Interviewer: The target is a YbgC/YbaW family acyl-CoA thioester hydrolase from Actinomycetota.

Target sequence: MGGAPELGRVSGRRPPFKYSALTRVWFSDTDAQGVVYYGRYLPYFDHARTEYHRHLGTLSVAGAEFVMRASAVEYHAPARFDDLLECFVRISRLGHTSVTYDCAAYRLPDDVLMVTATQTLVLVDPVARRPTPIPESARAPIRAFEGVDLAE

Starting minibinder: GKEEEKAKKGEVSDLYHEIFLLAGELMEKWGGSKRKEFFEILVPLYEAASAMDLDKLREIREDLKEMIKNA

The two are predicted to dock like this:
């Protein structure tokens, strides 16, 4: 048995992205016309983002959690039941308390771009219930992973 | 001047992404099992790219090619 199981993978195939996770479109994800209900792409990106942070060791940062503040989604082509989606995620910017992600879902094996998103999450102290500065313990692994593609 | 700096910055960026592609290939050959070793590659890669150190970047590229060959 190799290393610890991860559901995503490191991928340099689509610079500046460095990480992706696979998601299969389930029948329950689709509407009456057989295409993915537009809101279901958010859970796909949530999953990729969670695996991304699992890879970095930043799922929990000093007991605080990342909370969605904004998500802007663009729909380029409709996915259908049983399509295999490769969902790329990267952190494009680290602010004081916020993190901006770029997300892109491609259908495999034909590599058709299906959906893109820009998402802003905020690190929140669960006790104070307010934004908290992103500590160096989170910044350092993100900086090492994203490298020169990260805006701070 | 500005044109030379822009060209070097472009070359650094292209080489950096080429090297990251190789690092990903190595990680795949490792079956995802050597996360710590992977990050030990990424830190000097980032440092060399941030310093715009093309010679160090080329050295890292060749080291990675050897690691992939032997993986």
């Amino acid at each position: 048995m190799g290393g610890a199981p991860e559901l995503g993978r490191v991928s340099g195939r689509r610079p500046p992205f460095k990480y992706s996770a696979l998601t299969r479109v389930w029948f329950s994800d689709t509407d009456a016309q057989g295409v993915v209900y537009y809101g279901r792409y958010l859970p796909y990106f949530d999953h990729a983002r969670t695996e991304y942070h699992r890879h970095l060791g930043t799922l929990s940062v000093a007991g605080a959690e990342f909370v969605m503040r904004a998500s802007a989604v663009e729909y380029h082509a409709p996915a259908r039941f049983d399509d295999l989606l490769e969902c790329f995620v990267r952190i494009s910017r680290l602010g004081h308390t916020s993190v901006t992600y770029d997300c892109a879902a491609y259908r495999l094996p034909d590599d058709v771009l299906m959906v893109t998103a820009t998402q802003t999450l905020v690190l929140v102290d669960p006790v104070a219930r307010r934004p908290t500065p992103i500590p160096e313990s989170a910044r350092a692994p993100i900086r090492a992973f994203e490298g020169v593609d990260l805006a701070e | 001047g500005k044109e030379e700096e822009k060209a070097k910055k472009g070359e650094v960026s292209d080489l950096y992404h080429e090297i990251f592609l190789l690092a990903g290939e190595l990680m795949e050959k490792w079956g995802g099992s050597k996360r710590k070793e992977f990050f030990e590659i990424l830190v000097p890669l980032y440092e060399a790219a941030s310093a715009m150190d093309l010679d160090k970047l080329r050295e890292i590229r060749e080291d990675l090619k050897e690691m992939i060959k032997n993986a």

Every structure and binding outcome here is computed, and none is measured.

Does M27Q+E28Q reduce binding to the target?

Designer: Yes, predicted binding falls sharply. On the parent's first helix, Met27 rests against the target's Val10, and Glu28 grazes its Arg9. Two glutamines remove a nonpolar contact and a negative charge near an arginine. Either could matter, but the variant has no reliable placement on the target to inspect. The starting design remains the parent.

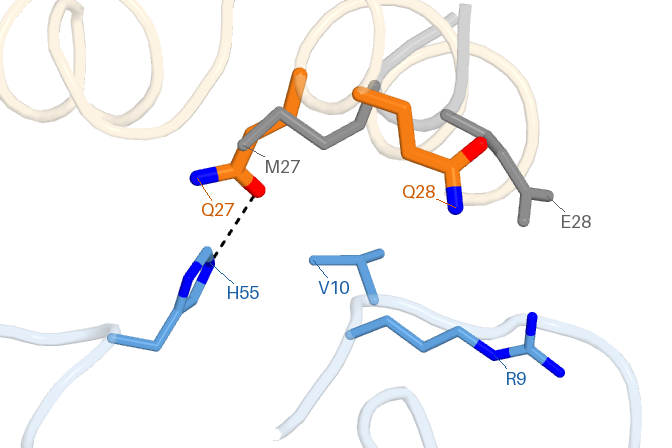
M27Q+E28Q near target Arg9, Val10 and His55, with old side chains gray, new ones orange and target residues blue. Throughout, dashed lines are the polar contacts of just the one model drawn; a bond that most other predictions lack is treated as absent in the text.

Interviewer: What's the likely effect of F38M+L42M?

Designer: Likely a large loss in binding. On the parent's second helix, Phe38 contacts target Val10 and Phe145, while Leu42 meets target Ala144 and Phe145. The variant finds no convincing fit. Methionine is also nonpolar, so this patch may need the shape of a ring or branched chain, though neither substitution can be blamed individually.

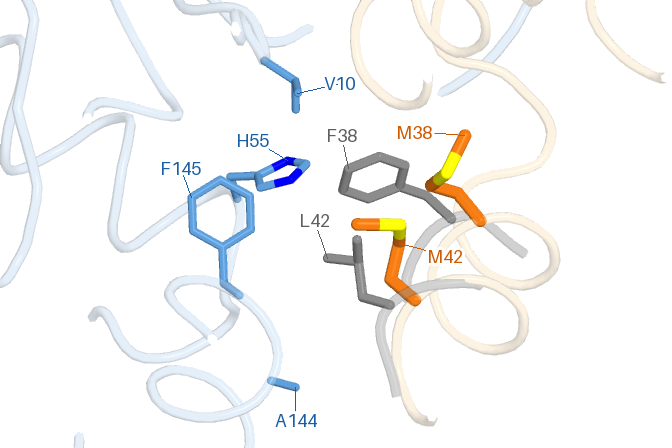
F38M+L42M, overlaid on the parent's pose, with target Val10, Ala144 and Phe145.

Interviewer: Would V43L likely compromise the binder's hold on the target?

Designer: Yes, the prediction is a much weaker hold, with no dependable bound arrangement. The binder's Val43, on the second helix, only brushes target Ala144. A longer leucine might crowd that edge, but so faint a contact doesn't explain so large a loss.

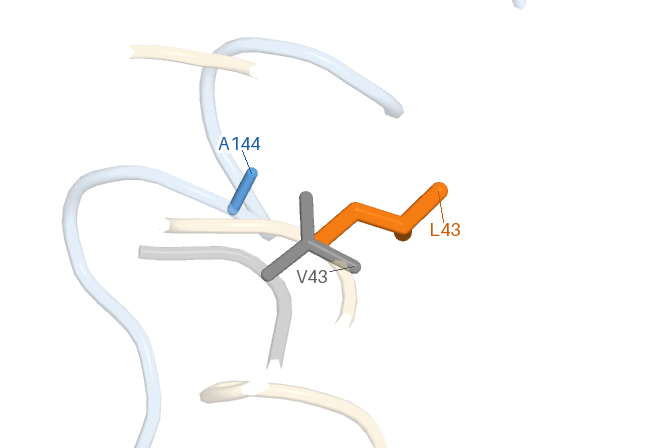
V43L beside target Ala144.

Interviewer: In terms of binding, is R35I+S50E an improvement or a regression over the parent?

Designer: A large predicted regression. The binder's Arg35 lies against target His55 and hydrogen-bonds to the backbone of His55 and Leu56, which isoleucine's side chain cannot do. Further along the second helix, Ser50 skims target Val148, so glutamate would bring charge near a nonpolar group. With the variant's placement uncertain, either could be responsible.

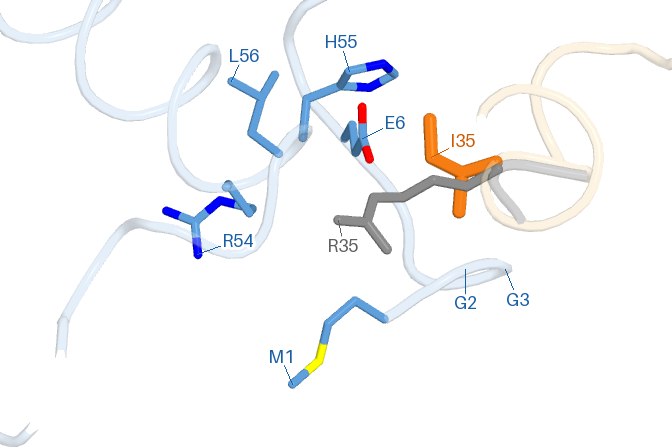
R35I near target Glu6, Arg54, His55 and Leu56.

Interviewer: Does Y16M reduce binding?

Designer: Yes, it greatly reduces predicted binding and leaves no well-defined complex. Tyr16, on the binder's first helix, sits against target Lys18 and Val148 and hydrogen-bonds to the backbone of target Glu146. Methionine has neither ring nor hydroxyl, suggesting that nonpolar bulk alone is insufficient here.

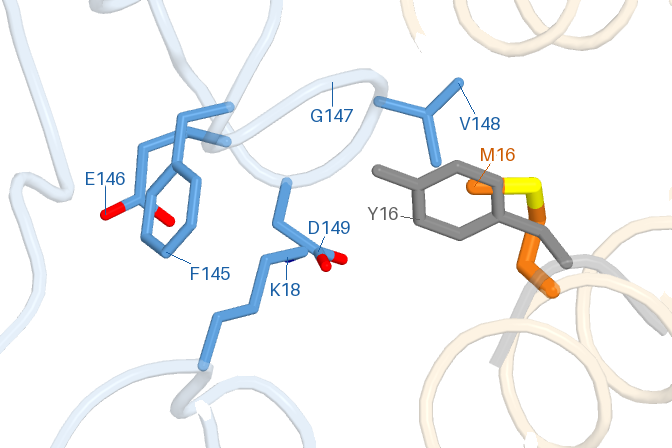
Y16M, overlaid on the parent's pose, with target Lys18, Glu146 and Val148.

Interviewer: What's the likely effect of Y16H+S33Y?

Designer: Likely a steep loss in binding, with no trustworthy pose. Histidine keeps a ring at binder position 16, but may be too short to reproduce tyrosine's bond to target Glu146. Ser33, in the binder's loop, has no lasting target contact, though its replacement could still contribute.

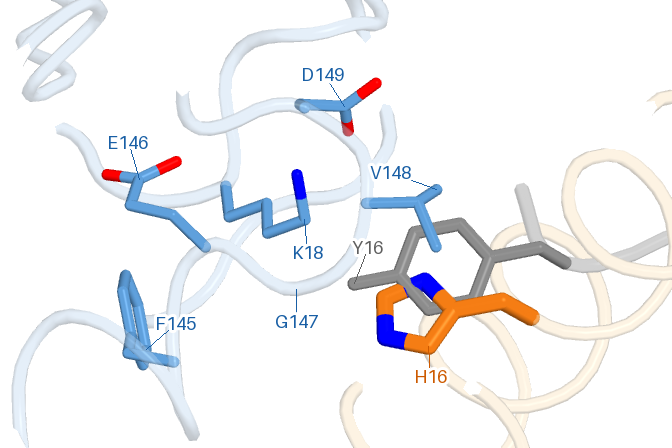
Y16H near target Lys18, Glu146 and Val148.

Interviewer: Would S13K+R35K likely compromise the hold?

Designer: Unlikely; the hold is predicted to tighten greatly. The binder's Ser13 has no stable partner, whereas Lys13 forms a salt bridge with target Asp149. Lys35 gives up arginine's bond to target Leu56, keeps the contact and backbone bond with His55, and adds a salt bridge to target Glu6. Each helix now pairs a positive charge with a target acid, which plausibly explains the joint gain. This variant becomes the parent.

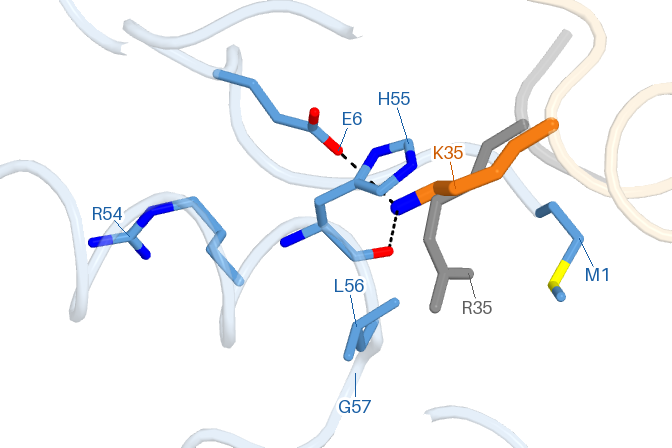
R35K near target Glu6, His55 and Leu56.

Interviewer: Is L21A+G24A an improvement or a regression in binding?

Designer: A predicted improvement. On the first helix, Leu21 touches target Gly12 and Arg13, and alanine retains only Gly12. Gly24 hardly reaches target Val10, but alanine's methyl group settles against Val10 and Ser11. Small side chains may let this target loop nestle close, and alanine also favors a helix more than glycine does. Both substitutions carry forward, their separate shares unknown.

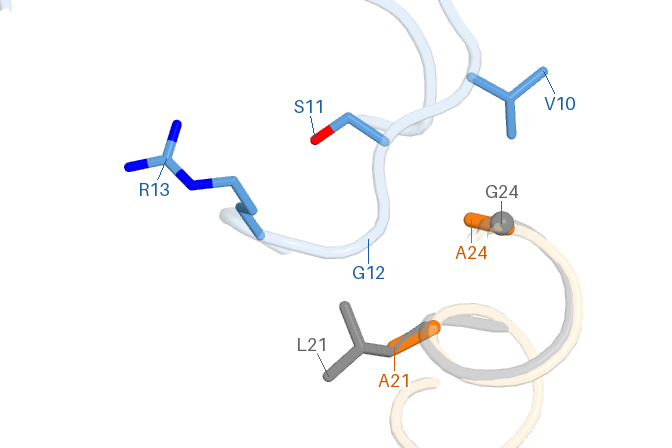
L21A+G24A beside target Val10, Ser11, Gly12 and Arg13.

Interviewer: Does F39D+L42K reduce binding?

Designer: Yes, modelled binding drops heavily. The parent's Phe39 spans target His55, Leu56, Ala144 and Phe145, and aspartate holds none of them. Lys42 still touches target Phe145, as leucine does. Elsewhere, binder Met27 gains contact with target Val10, but Tyr16 loses its bond to target Glu146 and Lys35 its bridge to target Glu6. Charges probably suit this largely nonpolar patch poorly.

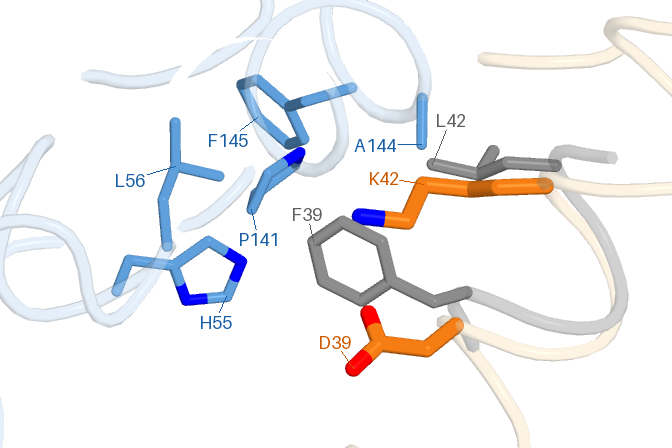
F39D+L42K near target His55, Leu56, Ala144 and Phe145.

Interviewer: What's the likely effect of S33K?

Designer: Likely no real change in binding. Neither serine nor lysine at this binder loop position engages the target consistently, so the added charge appears to have no partner. The parent keeps Ser33.

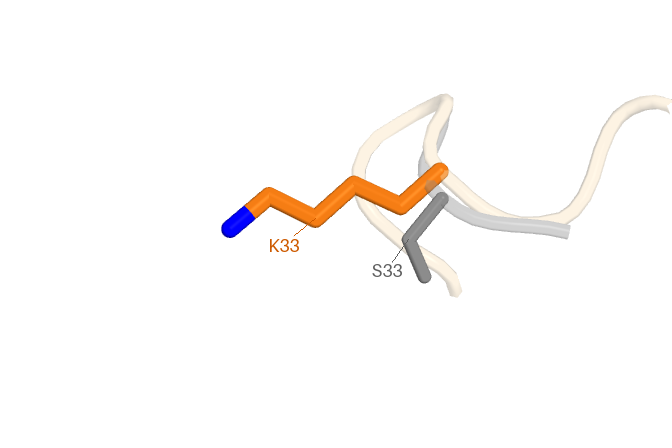
S33K on the binder, with no target residue close enough to draw.

Interviewer: Would A21G likely compromise the hold?

Designer: Unlikely; the predicted hold stays about the same. The binder's Ala21 rests on target Gly12, and glycine leaves only a glancing touch. That methyl group seems to contribute little, but removing it brings no advantage, so Ala21 stays.

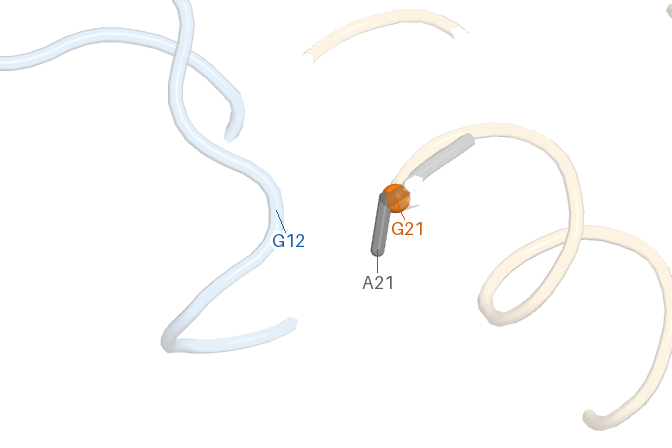
A21G beside target Gly12.

Interviewer: For binding, is M27H an improvement or a regression?

Designer: An improvement, by prediction. In this parent, Met27 only skirts target Val10 and His55. Histidine makes fuller contact with Val10, and the binder's Leu42 picks up target Ala144. A compact ring may seat against the valine better than a flexible chain does. This variant is the new parent.

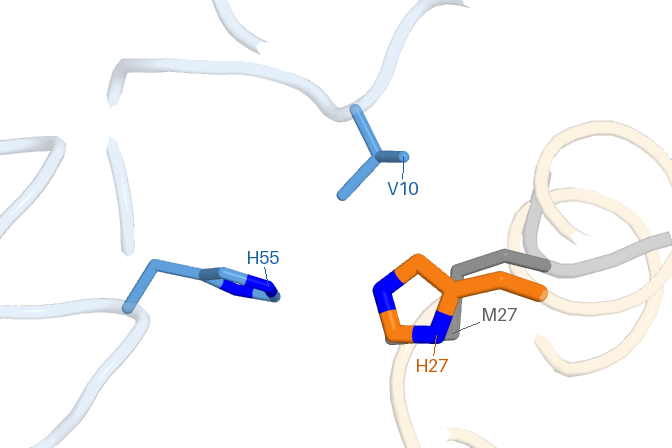
M27H near target Val10 and His55.

Interviewer: Does Y16H+H27D reduce binding?

Designer: Yes, it reduces predicted binding. The binder's His16 touches target Gly147 and Val148 but lacks tyrosine's Lys18 contact and Glu146 bond, while Asp27 scarcely reaches target Val10. Other binder residues let go too: Lys13 of target Asp149, Phe20 of Gly12, and Tyr46 of Val148. A new bond from binder Lys35 to the backbone of target Arg54 apparently cannot compensate.

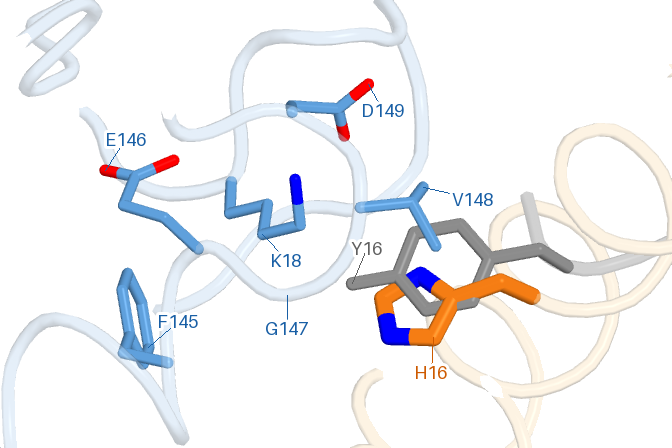
Y16H with target Lys18, Glu146, Gly147 and Val148.

Interviewer: What's the likely effect of H27Y?

Designer: Binding is expected to stay level. Tyrosine keeps the contact with target Val10 and also reaches His55, but the binder's Phe39 loses its own contact with that histidine. The exchange may cancel out, and either ring seems acceptable. His27 stays in the parent.

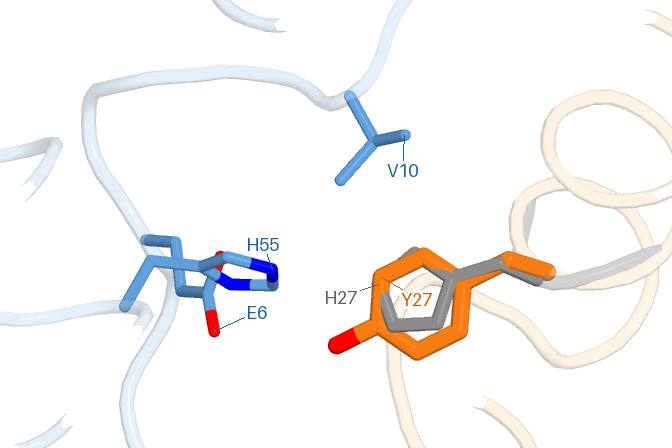
H27Y near target Glu6, Val10 and His55.

Interviewer: Would A24W+A49K likely compromise the hold?

Designer: Yes, severely, according to the prediction. The binder's Ala24 fits against target Val10 and Ser11, where tryptophan is probably too bulky. Ala49, on the second helix, lightly touches target Val148, and lysine adds length and charge there. The variant has no settled pose, so crowding is only an inference, and both substitutions may contribute.

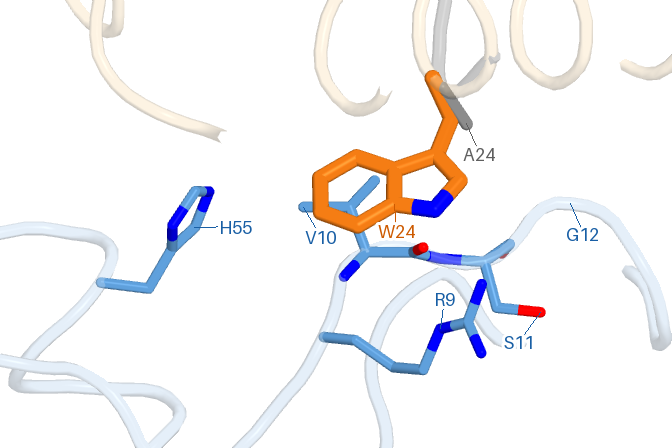
A24W, overlaid on the parent's pose, with target Val10, Ser11 and Gly12.

Interviewer: Is K13R+F38A an improvement or a regression over the parent?

Designer: A large regression in predicted binding. Arginine preserves the charge at binder position 13 yet fails to maintain the salt bridge to target Asp149. Alanine at 38 loses the ring's contacts with target Val10 and Phe145, probably leaving a gap. Both helices lose an attachment at once, so the cost can't be divided between them.

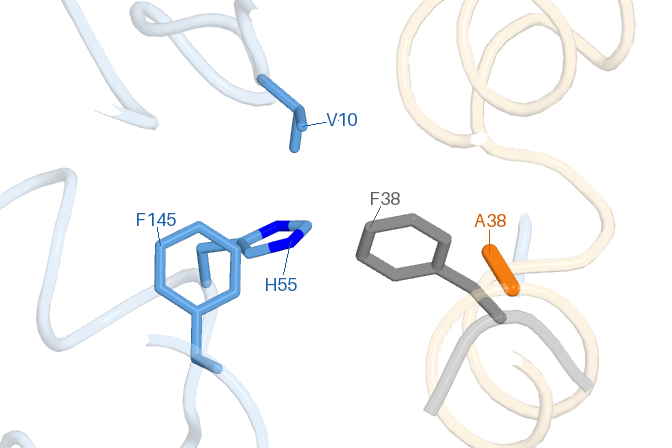
F38A near target Val10, His55 and Phe145.

Interviewer: Does Y16H+K35I reduce binding?

Designer: Yes, computed binding is weaker. The binder's His16 again meets target Gly147 and Val148 without holding Lys18 or Glu146. Ile35 merely brushes target Glu6 and His55, lacking the amino group for lysine's salt bridge and hydrogen bond. Binder Phe39 gains target Pro141, but Lys13, Ala24 and Tyr46 lose target Asp149, Val10 and Val148, respectively. The Lys13 and Tyr46 losses also accompany Y16H+H27D, hinting that Tyr16 helps seat its neighbors.

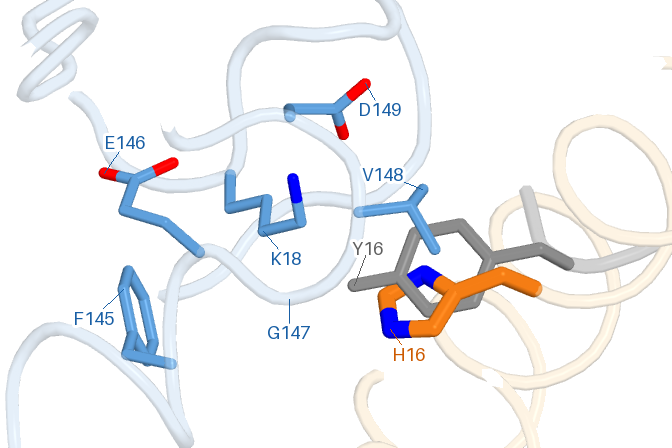
Y16H beside target Lys18, Glu146, Gly147, Val148 and Asp149.

Interviewer: Which design ranks best overall?

Designer: The parent carrying S13K+L21A+G24A+M27H+R35K. It is predicted to bind far better than the starting design, and its interface is modelled with confidence.

Final sequence: GKEEEKAKKGEVKDLYHEIFALAAELHEKWGGSKKKEFFEILVPLYEAASAMDLDKLREIREDLKEMIKNA

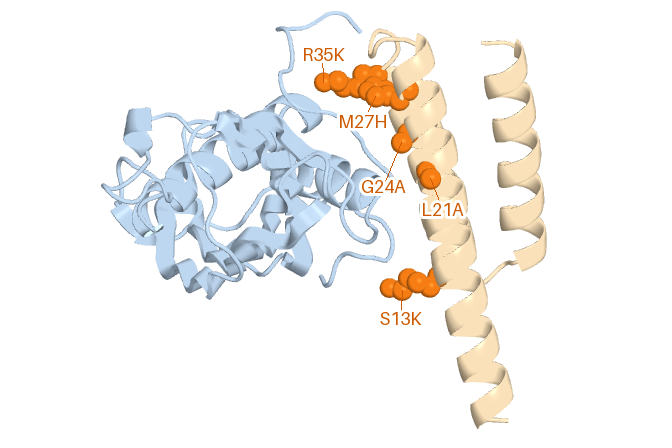
The whole final complex, with the target pale blue, the binder pale orange and side chains that differ from the start as orange spheres.

Interviewer: What does this target want from a binder?

Designer: The predictions favor a nonpolar center around the target's Val10 and Phe145, covered by the binder's Phe20, Phe38, Phe39 and Leu42. Beside it, they favor tyrosine at binder position 16, offering a ring to target Lys18 and Val148 and a hydrogen bond to the Glu146 backbone. Binder His17 and Tyr46 extend the interface, though, like Phe20, they are never varied.

Along the target loop from Val10 to Gly12, the preference is for small binder residues, alanine or glycine at 21 and alanine at 24, followed by a histidine or tyrosine ring at 27. Lysines at 13 and 35 are favored together, pairing with target Asp149 and Glu6, and the final model also pairs binder Glu28 with target Arg9.

The predictions argue against methionine at 16 and leucine at 43, each costly alone. With less certainty, because the substitutions come in pairs, they also disfavor histidine at 16, bulk at 24, isoleucine at 35, and replacing the central nonpolar side chains with smaller, more flexible or charged ones.